# Reading the interface of a minibinder against a DUF222 domain-containing protein

The starting design was a 77-residue minibinder modelled against a DUF222 domain-containing protein from an unclassified Curtobacterium.

Target sequence: MTDANDTRRPEQDAAKLGLVVVGEAAALQSGDEAAMDASEANIRETVDELVDVPLTDRQEEVMERLAQAGGTLTAGLSGALAARTGTSVDDVLEGAARSIVWQERLTEEREDAGPSDIGRQDDQDGQQPA

Starting binder: RRRRRRRRRRRRSRAERRRFRRMRRALYKLLREALTSDAPNTEDFLYRIIEVARKYGGPDDGRLALAFVKVVMVLFG

Backbone model:
Amino acid sequence: MTDANDTRRPEQDAAKLGLVVVGEAAALQSGDEAAMDASEANIRETVDELVDVPLTDRQEEVMERLAQAGGTLTAGLSGALAARTGTSVDDVLEGAARSIVWQERLTEEREDAGPSDIGRQDDQDGQQPA
Amino acid sequence: RRRRRRRRRRRRSRAERRRFRRMRRALYKLLREALTSDAPNTEDFLYRIIEVARKYGGPDDGRLALAFVKVVMVLFG
């Protein structure tokens, strides 16, 4: 459990972008126009949320298109990975989403830990059965 | 102004949005096909990406096609 005292954290922003990209990939693979409409709106809302400064129309369009490009690459790569591993695309995308969330948590723990004095991660109990 | 920008984006976005969606769907399928092939043909893949970009592309869509070309070059040499 992280302390919510920090209002904006880069790892949370990165996780939101990653999840939006995974969502775009799923929408593209569905071929459903309603899903793609929802994803496009979600991308725009996420870009607006993450960028605190006013953007020009061109900058907003570039950011939106970059997220959509990422989704397109993710859709192709995840489809290929699913085919080569004999798994479903949904499982691959779920794994990607889990990795994004896990990366956010690891970054939060590193910021909290204080890395300079940790030469020994085993500061758990001194009992070494394993 | 914000109102004019919103009007320009809204006027173009319906038709352009559909073309860009078709482009993105075509590109992801091409990438999936290339990466799942046991005998990938880089030249054929590049021609097909260029054709997709010509068929659906707008002014900024060349960057997406270029990104797919770079992925092919990295993956297939």

The binder's first helix lay across a largely helical site. Its Arg17, Arg21 and Arg24 formed salt bridges with an acidic patch made of target Glu24, Asp37 and Glu40. Further along, binder Tyr28, Leu31 and Leu35 rested on the target helix running from Thr72 to Ala80, while Leu64 and Phe68 came in from the binder's third helix.

All structures and binding outcomes here were computed, and none was measured. Replacements always refer to the binder.

## Step 1: Positions 24 and 28

With lysine in place of Arg24 and alanine in place of Tyr28, predicted binding deteriorated sharply. No reliable pose emerged. Arg24 had paired with target Glu24, and Tyr28 had spread over target Leu28, Gln29, Thr72, Ala75 and Gly76. Lysine kept the charge, whereas alanine removed a whole ring, making position 28 the likelier culprit.

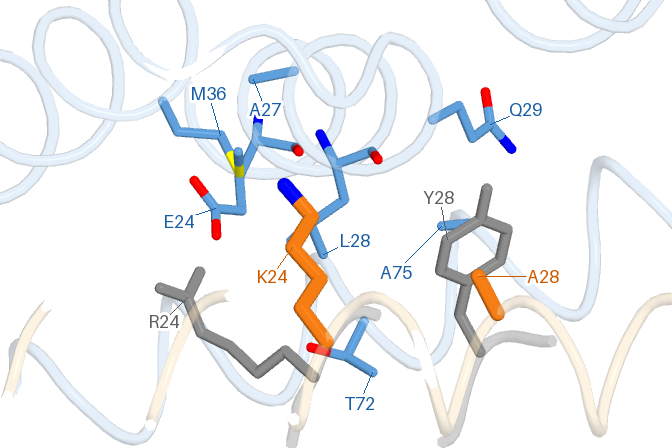
Lysine for Arg24 and alanine for Tyr28, laid onto the earlier pose near target Glu24, Leu28 and Thr72, with old side chains gray, new ones orange and target residues blue. Each close-up shows one of several predicted models, with close polar atoms joined by dashes; the text counts only contacts that most of the models share.

## Step 2: Positions 5 and 25

Benchmarked against the running best, the variant with aspartate in place of Arg5 and tyrosine in place of Arg25 ranked lower for predicted binding. Its placement was uncertain. Arg5 had only grazed target Asp57, but Arg25 had hydrogen-bonded to the backbone of target Leu28. Losing that bond or shedding positive charge near an acidic surface could have contributed.

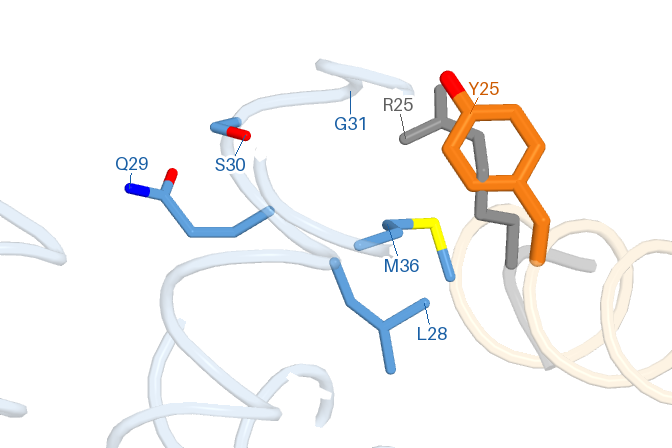
Tyrosine in place of Arg25, near target Leu28, Gln29 and Met36.

## Step 3: Positions 12 and 31

Lysine in place of Arg12 and alanine in place of Leu31 strongly destabilized the modelled complex. No dependable pose remained. Position 12 stayed positive, having sat near the similarly charged target Arg65. Leu31 had covered target Leu73, Gly76 and Leu77, and alanine was probably too short to fill that hydrophobic space.

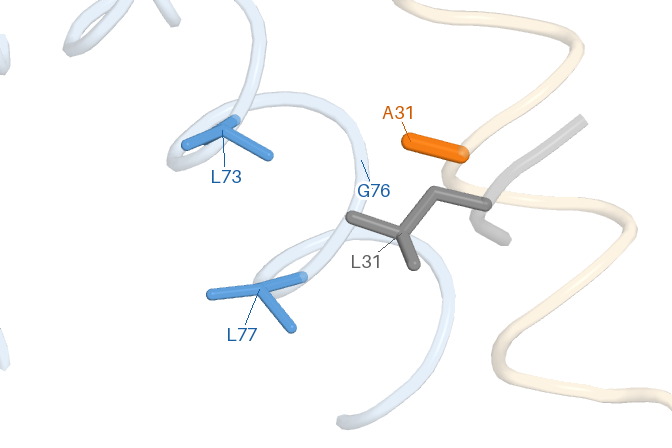
Alanine in place of Leu31, near target Leu73, Gly76 and Leu77.

## Step 4: Positions 16 and 36

Built from the running best with lysine in place of Glu16 and phenylalanine in place of Thr36, this variant was predicted to be a far weaker binder. It had no convincing placement. Glu16 had made no consistent target contact, while Thr36 had touched target Ala80. A rigid ring may have fitted poorly there, although the charge reversal could also have disturbed the binder.

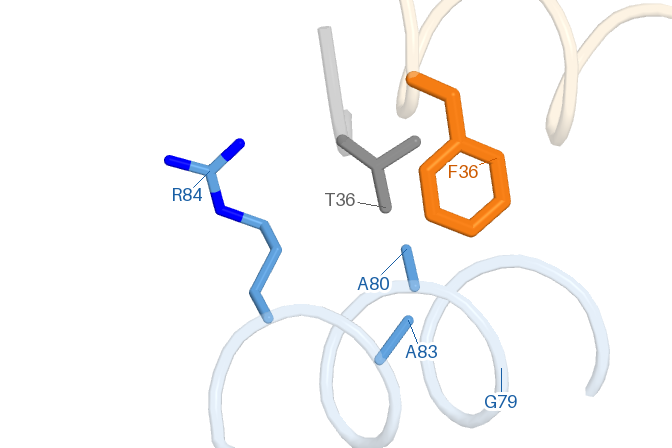
Phenylalanine in place of Thr36, near target Ala80, Ala83 and Arg84.

## Step 5: Positions 21 and 68

After lysine went in place of Arg21 and leucine in place of Phe68, computed binding fell steeply. The pose became unreliable. Arg21 had bridged target Asp37 and Glu40 while leaning on Met36, and Phe68 had covered target Thr72 and Leu73. Arginine's broad charged head and phenylalanine's flat ring might each have mattered.

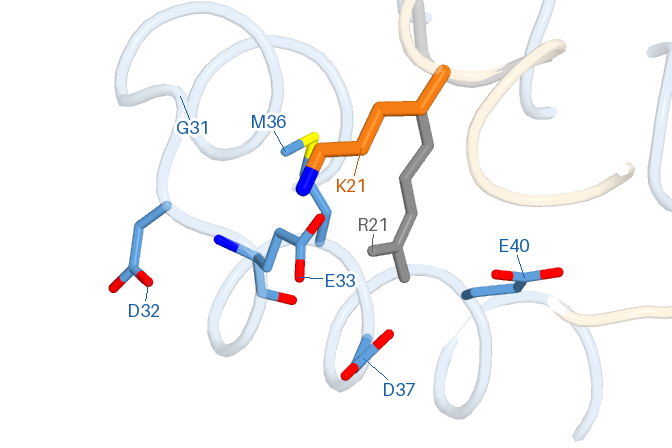
Lysine in place of Arg21, laid onto the earlier pose near target Met36, Asp37 and Glu40.

## Step 6: Positions 32 and 64

The variant with glutamine in place of Arg32 and phenylalanine in place of Leu64 ranked above the running best for predicted binding. Gln32 kept arginine's contact with target Gly79 and added Ala80. Where Leu64 had reached only target Ala69, the ring also covered Gln68 and Thr72.

Small target residues leave a helix surface exposed, so broader coverage plausibly helped, even though binder Arg25 lost its hydrogen bond to the target backbone. Both replacements were carried forward.

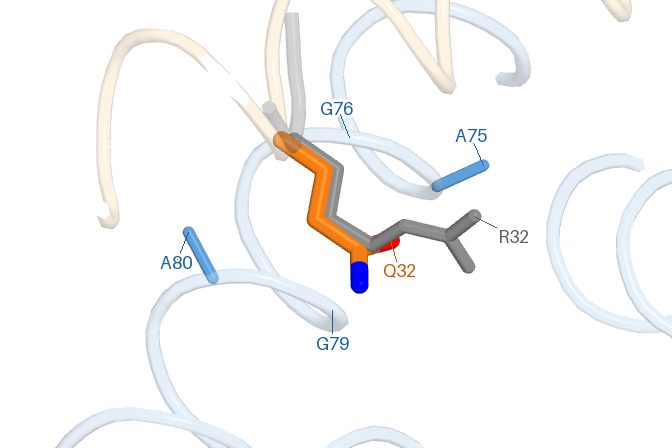
Glutamine in place of Arg32, near target Gly76, Gly79 and Ala80.

## Step 7: Positions 24 and 71

Lysine in place of Arg24 and glycine in place of Val71 stabilized the predicted complex. Lys24 paired with both target Glu24 and Glu40 and lay against Leu28, giving up arginine's contacts with Gln68 and Thr72. Gly71 nearly lost valine's contact with target Leu73, but binder Leu75 now met target Leu77. Binder Arg63 also approached the like-charged target Arg58.

The extra salt bridge or a resettled third helix could explain the gain, and both replacements were kept. Lysine's acceptance here also pointed toward Ala28 as the problem in step 1.

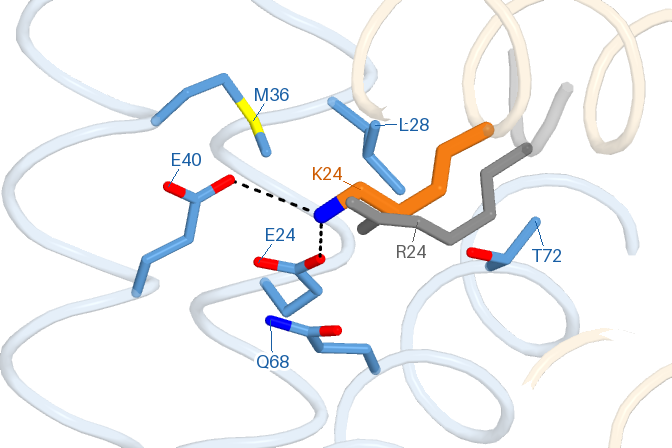
Lysine in place of Arg24, near target Glu24, Leu28 and Glu40.

## Step 8: Positions 2 and 28

Aspartate in place of Arg2 and histidine in place of Tyr28 gave a much weaker binder in the prediction. No trustworthy pose was found. Arg2 had lacked a regular partner, whereas Tyr28 had supplied broad packing and, by now, a hydrogen bond to target Gln29. Histidine's smaller, more polar ring probably could not do the same work.

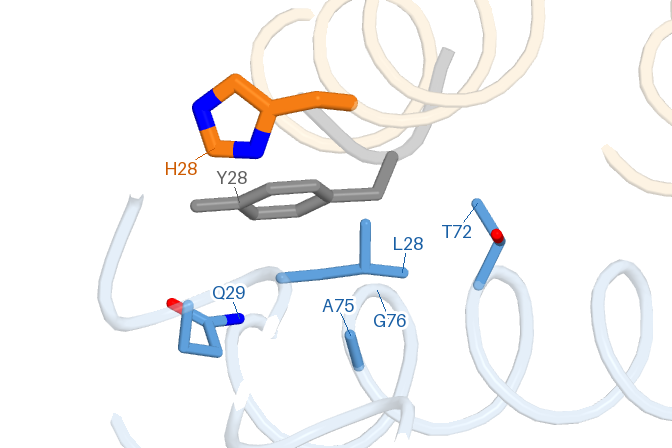
Histidine in place of Tyr28, near target Leu28, Gln29 and Thr72.

## Step 9: Positions 20 and 75

With leucine in place of Phe20 and isoleucine in place of Leu75, predicted binding remained comparable. Leu20 only brushed target Arg65 and Gln68, where the ring had packed. Ile75 preserved the contact with target Leu77, and binder Lys24 picked up Gln68. The ring at position 20 therefore looked dispensable in this combination, but neither replacement was kept.

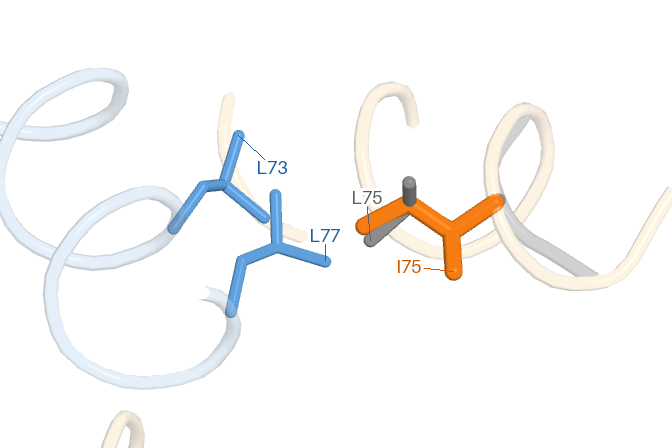
Isoleucine in place of Leu75, near target Leu73 and Leu77.

## Step 10: Positions 24 and 64

Against the running best, the variant with alanine in place of Lys24 and histidine in place of Phe64 ranked far lower for predicted binding. It lacked a credible pose. Alanine could not form lysine's salt bridges with target Glu24 and Glu40, and histidine put a more polar ring where phenylalanine had covered target Arg65, Gln68, Ala69 and Thr72. Either change might have sufficed.

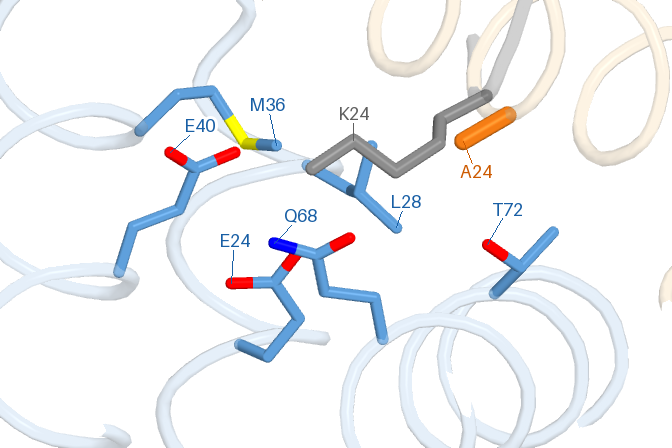
Alanine in place of Lys24, near target Glu24, Leu28 and Glu40.

## Step 11: Positions 12 and 68

Histidine in place of Arg12 and leucine in place of Phe68 greatly destabilized the computed complex. Yet His12 traded a like-charge approach to target Arg65 for hydrogen bonds with Glu61 and Arg65, and Leu68 still touched target Thr72 and Leu73. Binder Lys24 and Arg25 gained hydrogen bonds, while Phe20 left target Gln68.

These contacts did not explain the drop. Leu68 had also appeared in step 5, however, which cast suspicion on losing the ring.

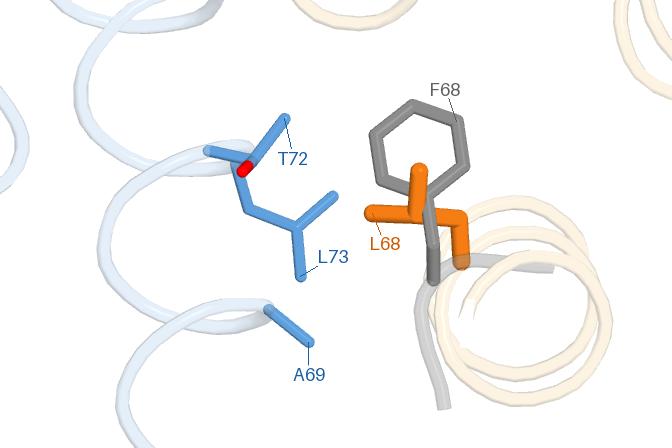
Leucine in place of Phe68, near target Ala69, Thr72 and Leu73.

## Step 12: Positions 9 and 68

The variant carrying leucine in place of Arg9 and glutamate in place of Phe68 was predicted to bind far more weakly. It could not be placed with confidence. Arg9 had rested against target Asp57. Glutamate brought a charge to the uncharged patch at target Thr72 and Leu73, where burying it would probably have been costly.

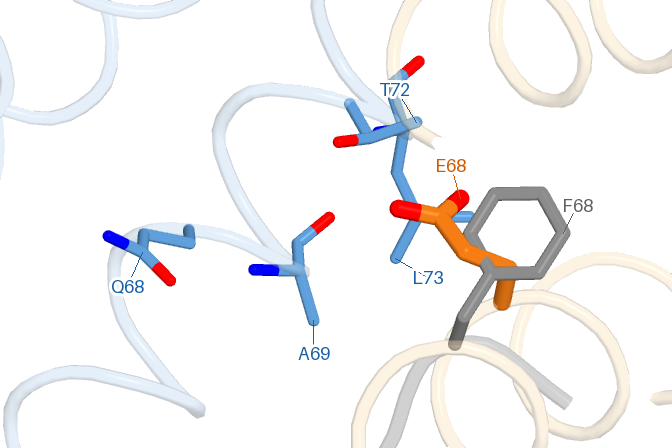
Glutamate in place of Phe68, laid onto the earlier pose near target Thr72 and Leu73.

## Step 13: Positions 28 and 60

Modelled binding deteriorated severely with asparagine in place of Tyr28 and tryptophan in place of Asp60. The pose was again uncertain. Asp60 had merely skimmed target Glu61 and Arg65. Tryptophan's bulk could have interfered, but asparagine, like alanine and histidine before it, lacked the large ring that had spanned target Leu28 and Thr72.

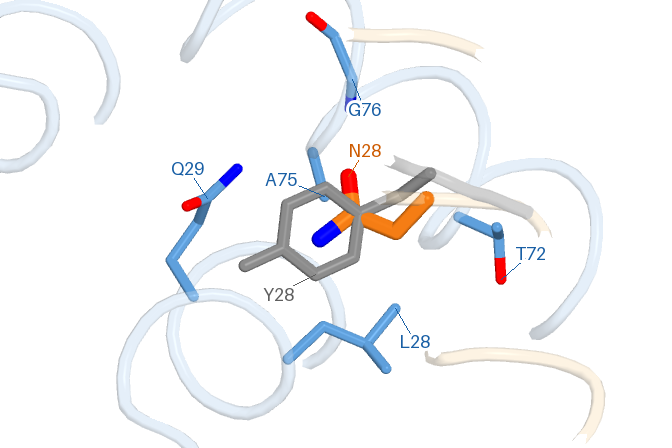
Asparagine in place of Tyr28, near target Leu28, Gln29 and Thr72.

## Step 14: Positions 36 and 77

Compared with the running best, the variant with leucine in place of Thr36 and glutamine in place of Gly77 ranked higher for predicted binding. Leu36 extended threonine's contact with target Ala80 to Ala83 and Arg84. Position 77 had no lasting target contact before or after, so leucine was the likelier contributor. It may have fitted this edge more easily than the rigid phenylalanine of step 4. Both replacements were carried forward.

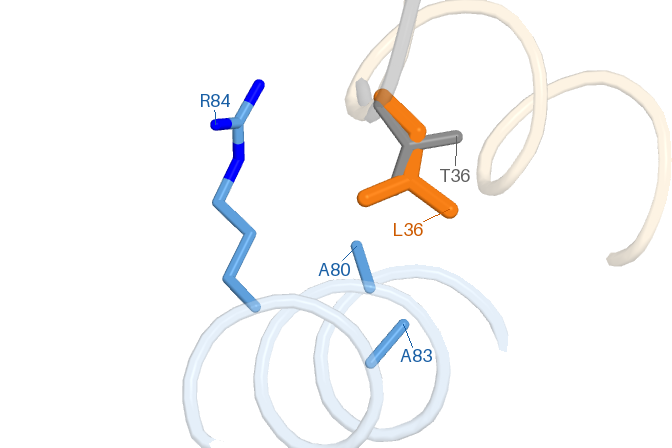
Leucine in place of Thr36, near target Ala80, Ala83 and Arg84.

## Step 15: Positions 37 and 60

Glutamate in place of Ser37 and glutamate in place of Asp60 left the predicted stability of the complex essentially unchanged. Glu37 made only glancing contact with target Arg84. Position 60 went from brushing target Arg65 to sitting near the like-charged Glu61. Neither loop residue gained a salt bridge, and the running best stayed.

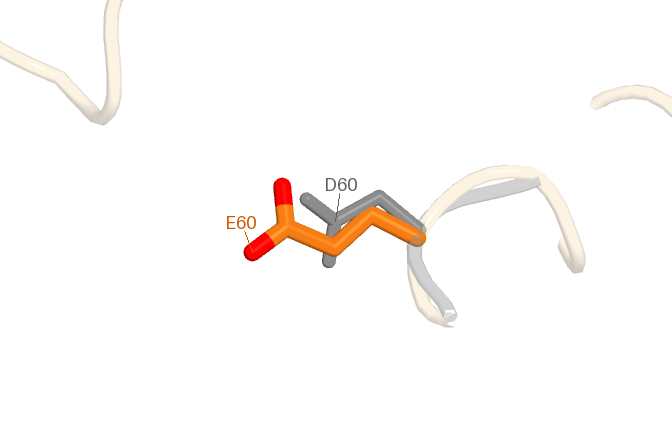
Glutamate in place of Asp60, with no target residue close enough to be drawn.

## Step 16: Positions 11 and 18

With serine in place of Arg11 and serine in place of Arg18, the binder was predicted to be neither stronger nor weaker. Arg11 had sat near the positive target Arg44, and Arg18 had hardly reached target Glu33. Neither serine held a target contact, though binder Tyr28 regained its hydrogen bond to target Gln29. These arginines seemed peripheral, and the serines were not adopted.

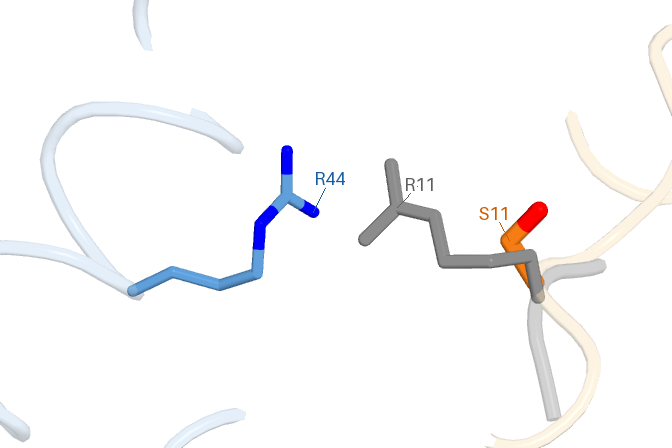
Serine in place of Arg11, near target Arg44.

## Step 17: Positions 32 and 64

Predicted binding worsened greatly with arginine in place of Gln32 and isoleucine in place of Phe64. No reliable pose survived. Gln32 had lain over target Gly76, Gly79 and Ala80, and Phe64 over the stretch from target Arg65 to Thr72. Arginine had been accommodated in the starting design, so the smaller, beta-branched isoleucine was a reasonable suspect, although it was not tested alone.

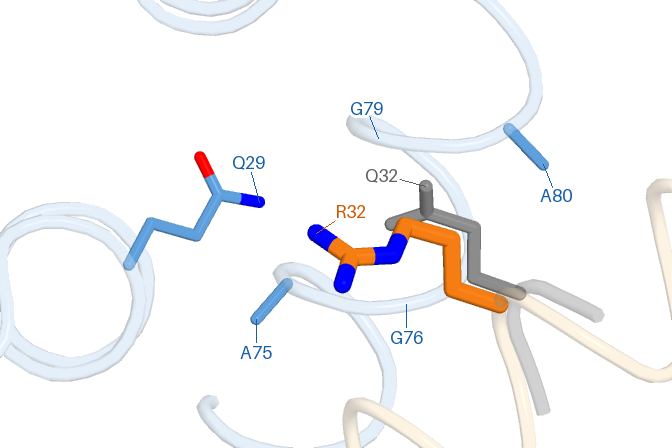
Arginine in place of Gln32, near target Gly76, Gly79 and Ala80.

## Step 18: Positions 20 and 31

The variant with leucine in place of Phe20 and valine in place of Leu31 ranked below the running best for predicted binding. Leu20 only grazed target Arg65 and Gln68, and Val31 kept target Gly76 but no longer reached Leu73. Binder Asp61 gained a salt bridge with target Arg65. Since Leu20 had been tolerated in step 9, the shorter side chain at position 31 was the more probable cause.

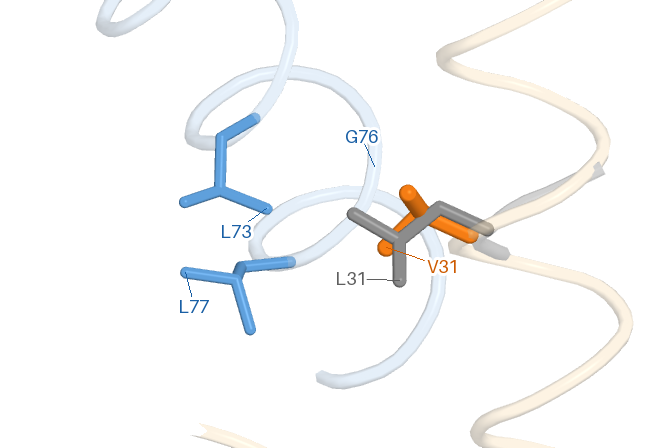
Valine in place of Leu31, near target Leu73, Gly76 and Leu77.

## The resulting design and what the target wants

The best design came from step 14. It carried Lys24, Gln32, Leu36, Phe64, Gly71 and Gln77, and ranked far above the start for predicted binding, with a confidently modelled interface.

Final binder: RRRRRRRRRRRRSRAERRRFRRMKRALYKLLQEALLSDAPNTEDFLYRIIEVARKYGGPDDGRFALAFVKGVMVLFQ

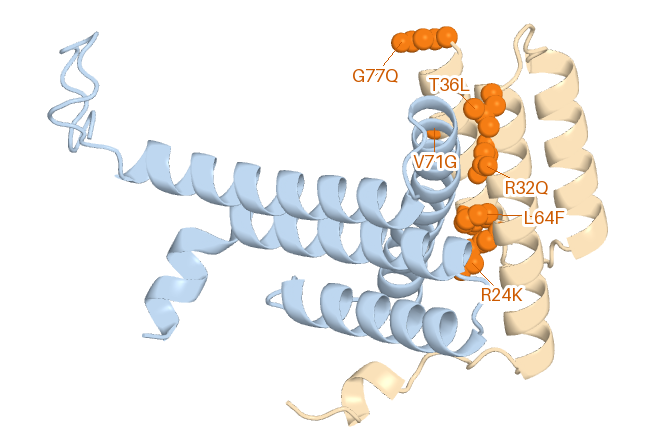
The whole final complex, with the target pale blue, the binder pale orange and side chains that differ from the start as orange spheres.

Because replacements came in pairs, preferences at single positions remained inferences. The predictions favored broad packing along the target helix from Gln68 to Arg84. On the binder, that meant large aromatic rings at Tyr28, Phe64 and Phe68, leucines at positions 31, 35 and 36, and a neutral Gln32 over target Gly76, Gly79 and Ala80. Leu35 was never varied, so its role rested on contacts alone.

Beside that surface, the predictions favored long, positive side chains. Binder Arg17, Arg21, Lys24 and Arg25 engaged the patch formed by target Glu24, Glu33, Asp37 and Glu40, while Arg6 and Arg9 reached other acidic residues. Binder positions 11, 18, 20, 37 and 75 appeared more forgiving.

The changes to avoid, as far as the predictions went, were smaller or more polar residues at binder positions 28, 64 and 68, a shorter side chain at 31, loss of the positive charge at 24 and, more tentatively, a bulky ring at 36.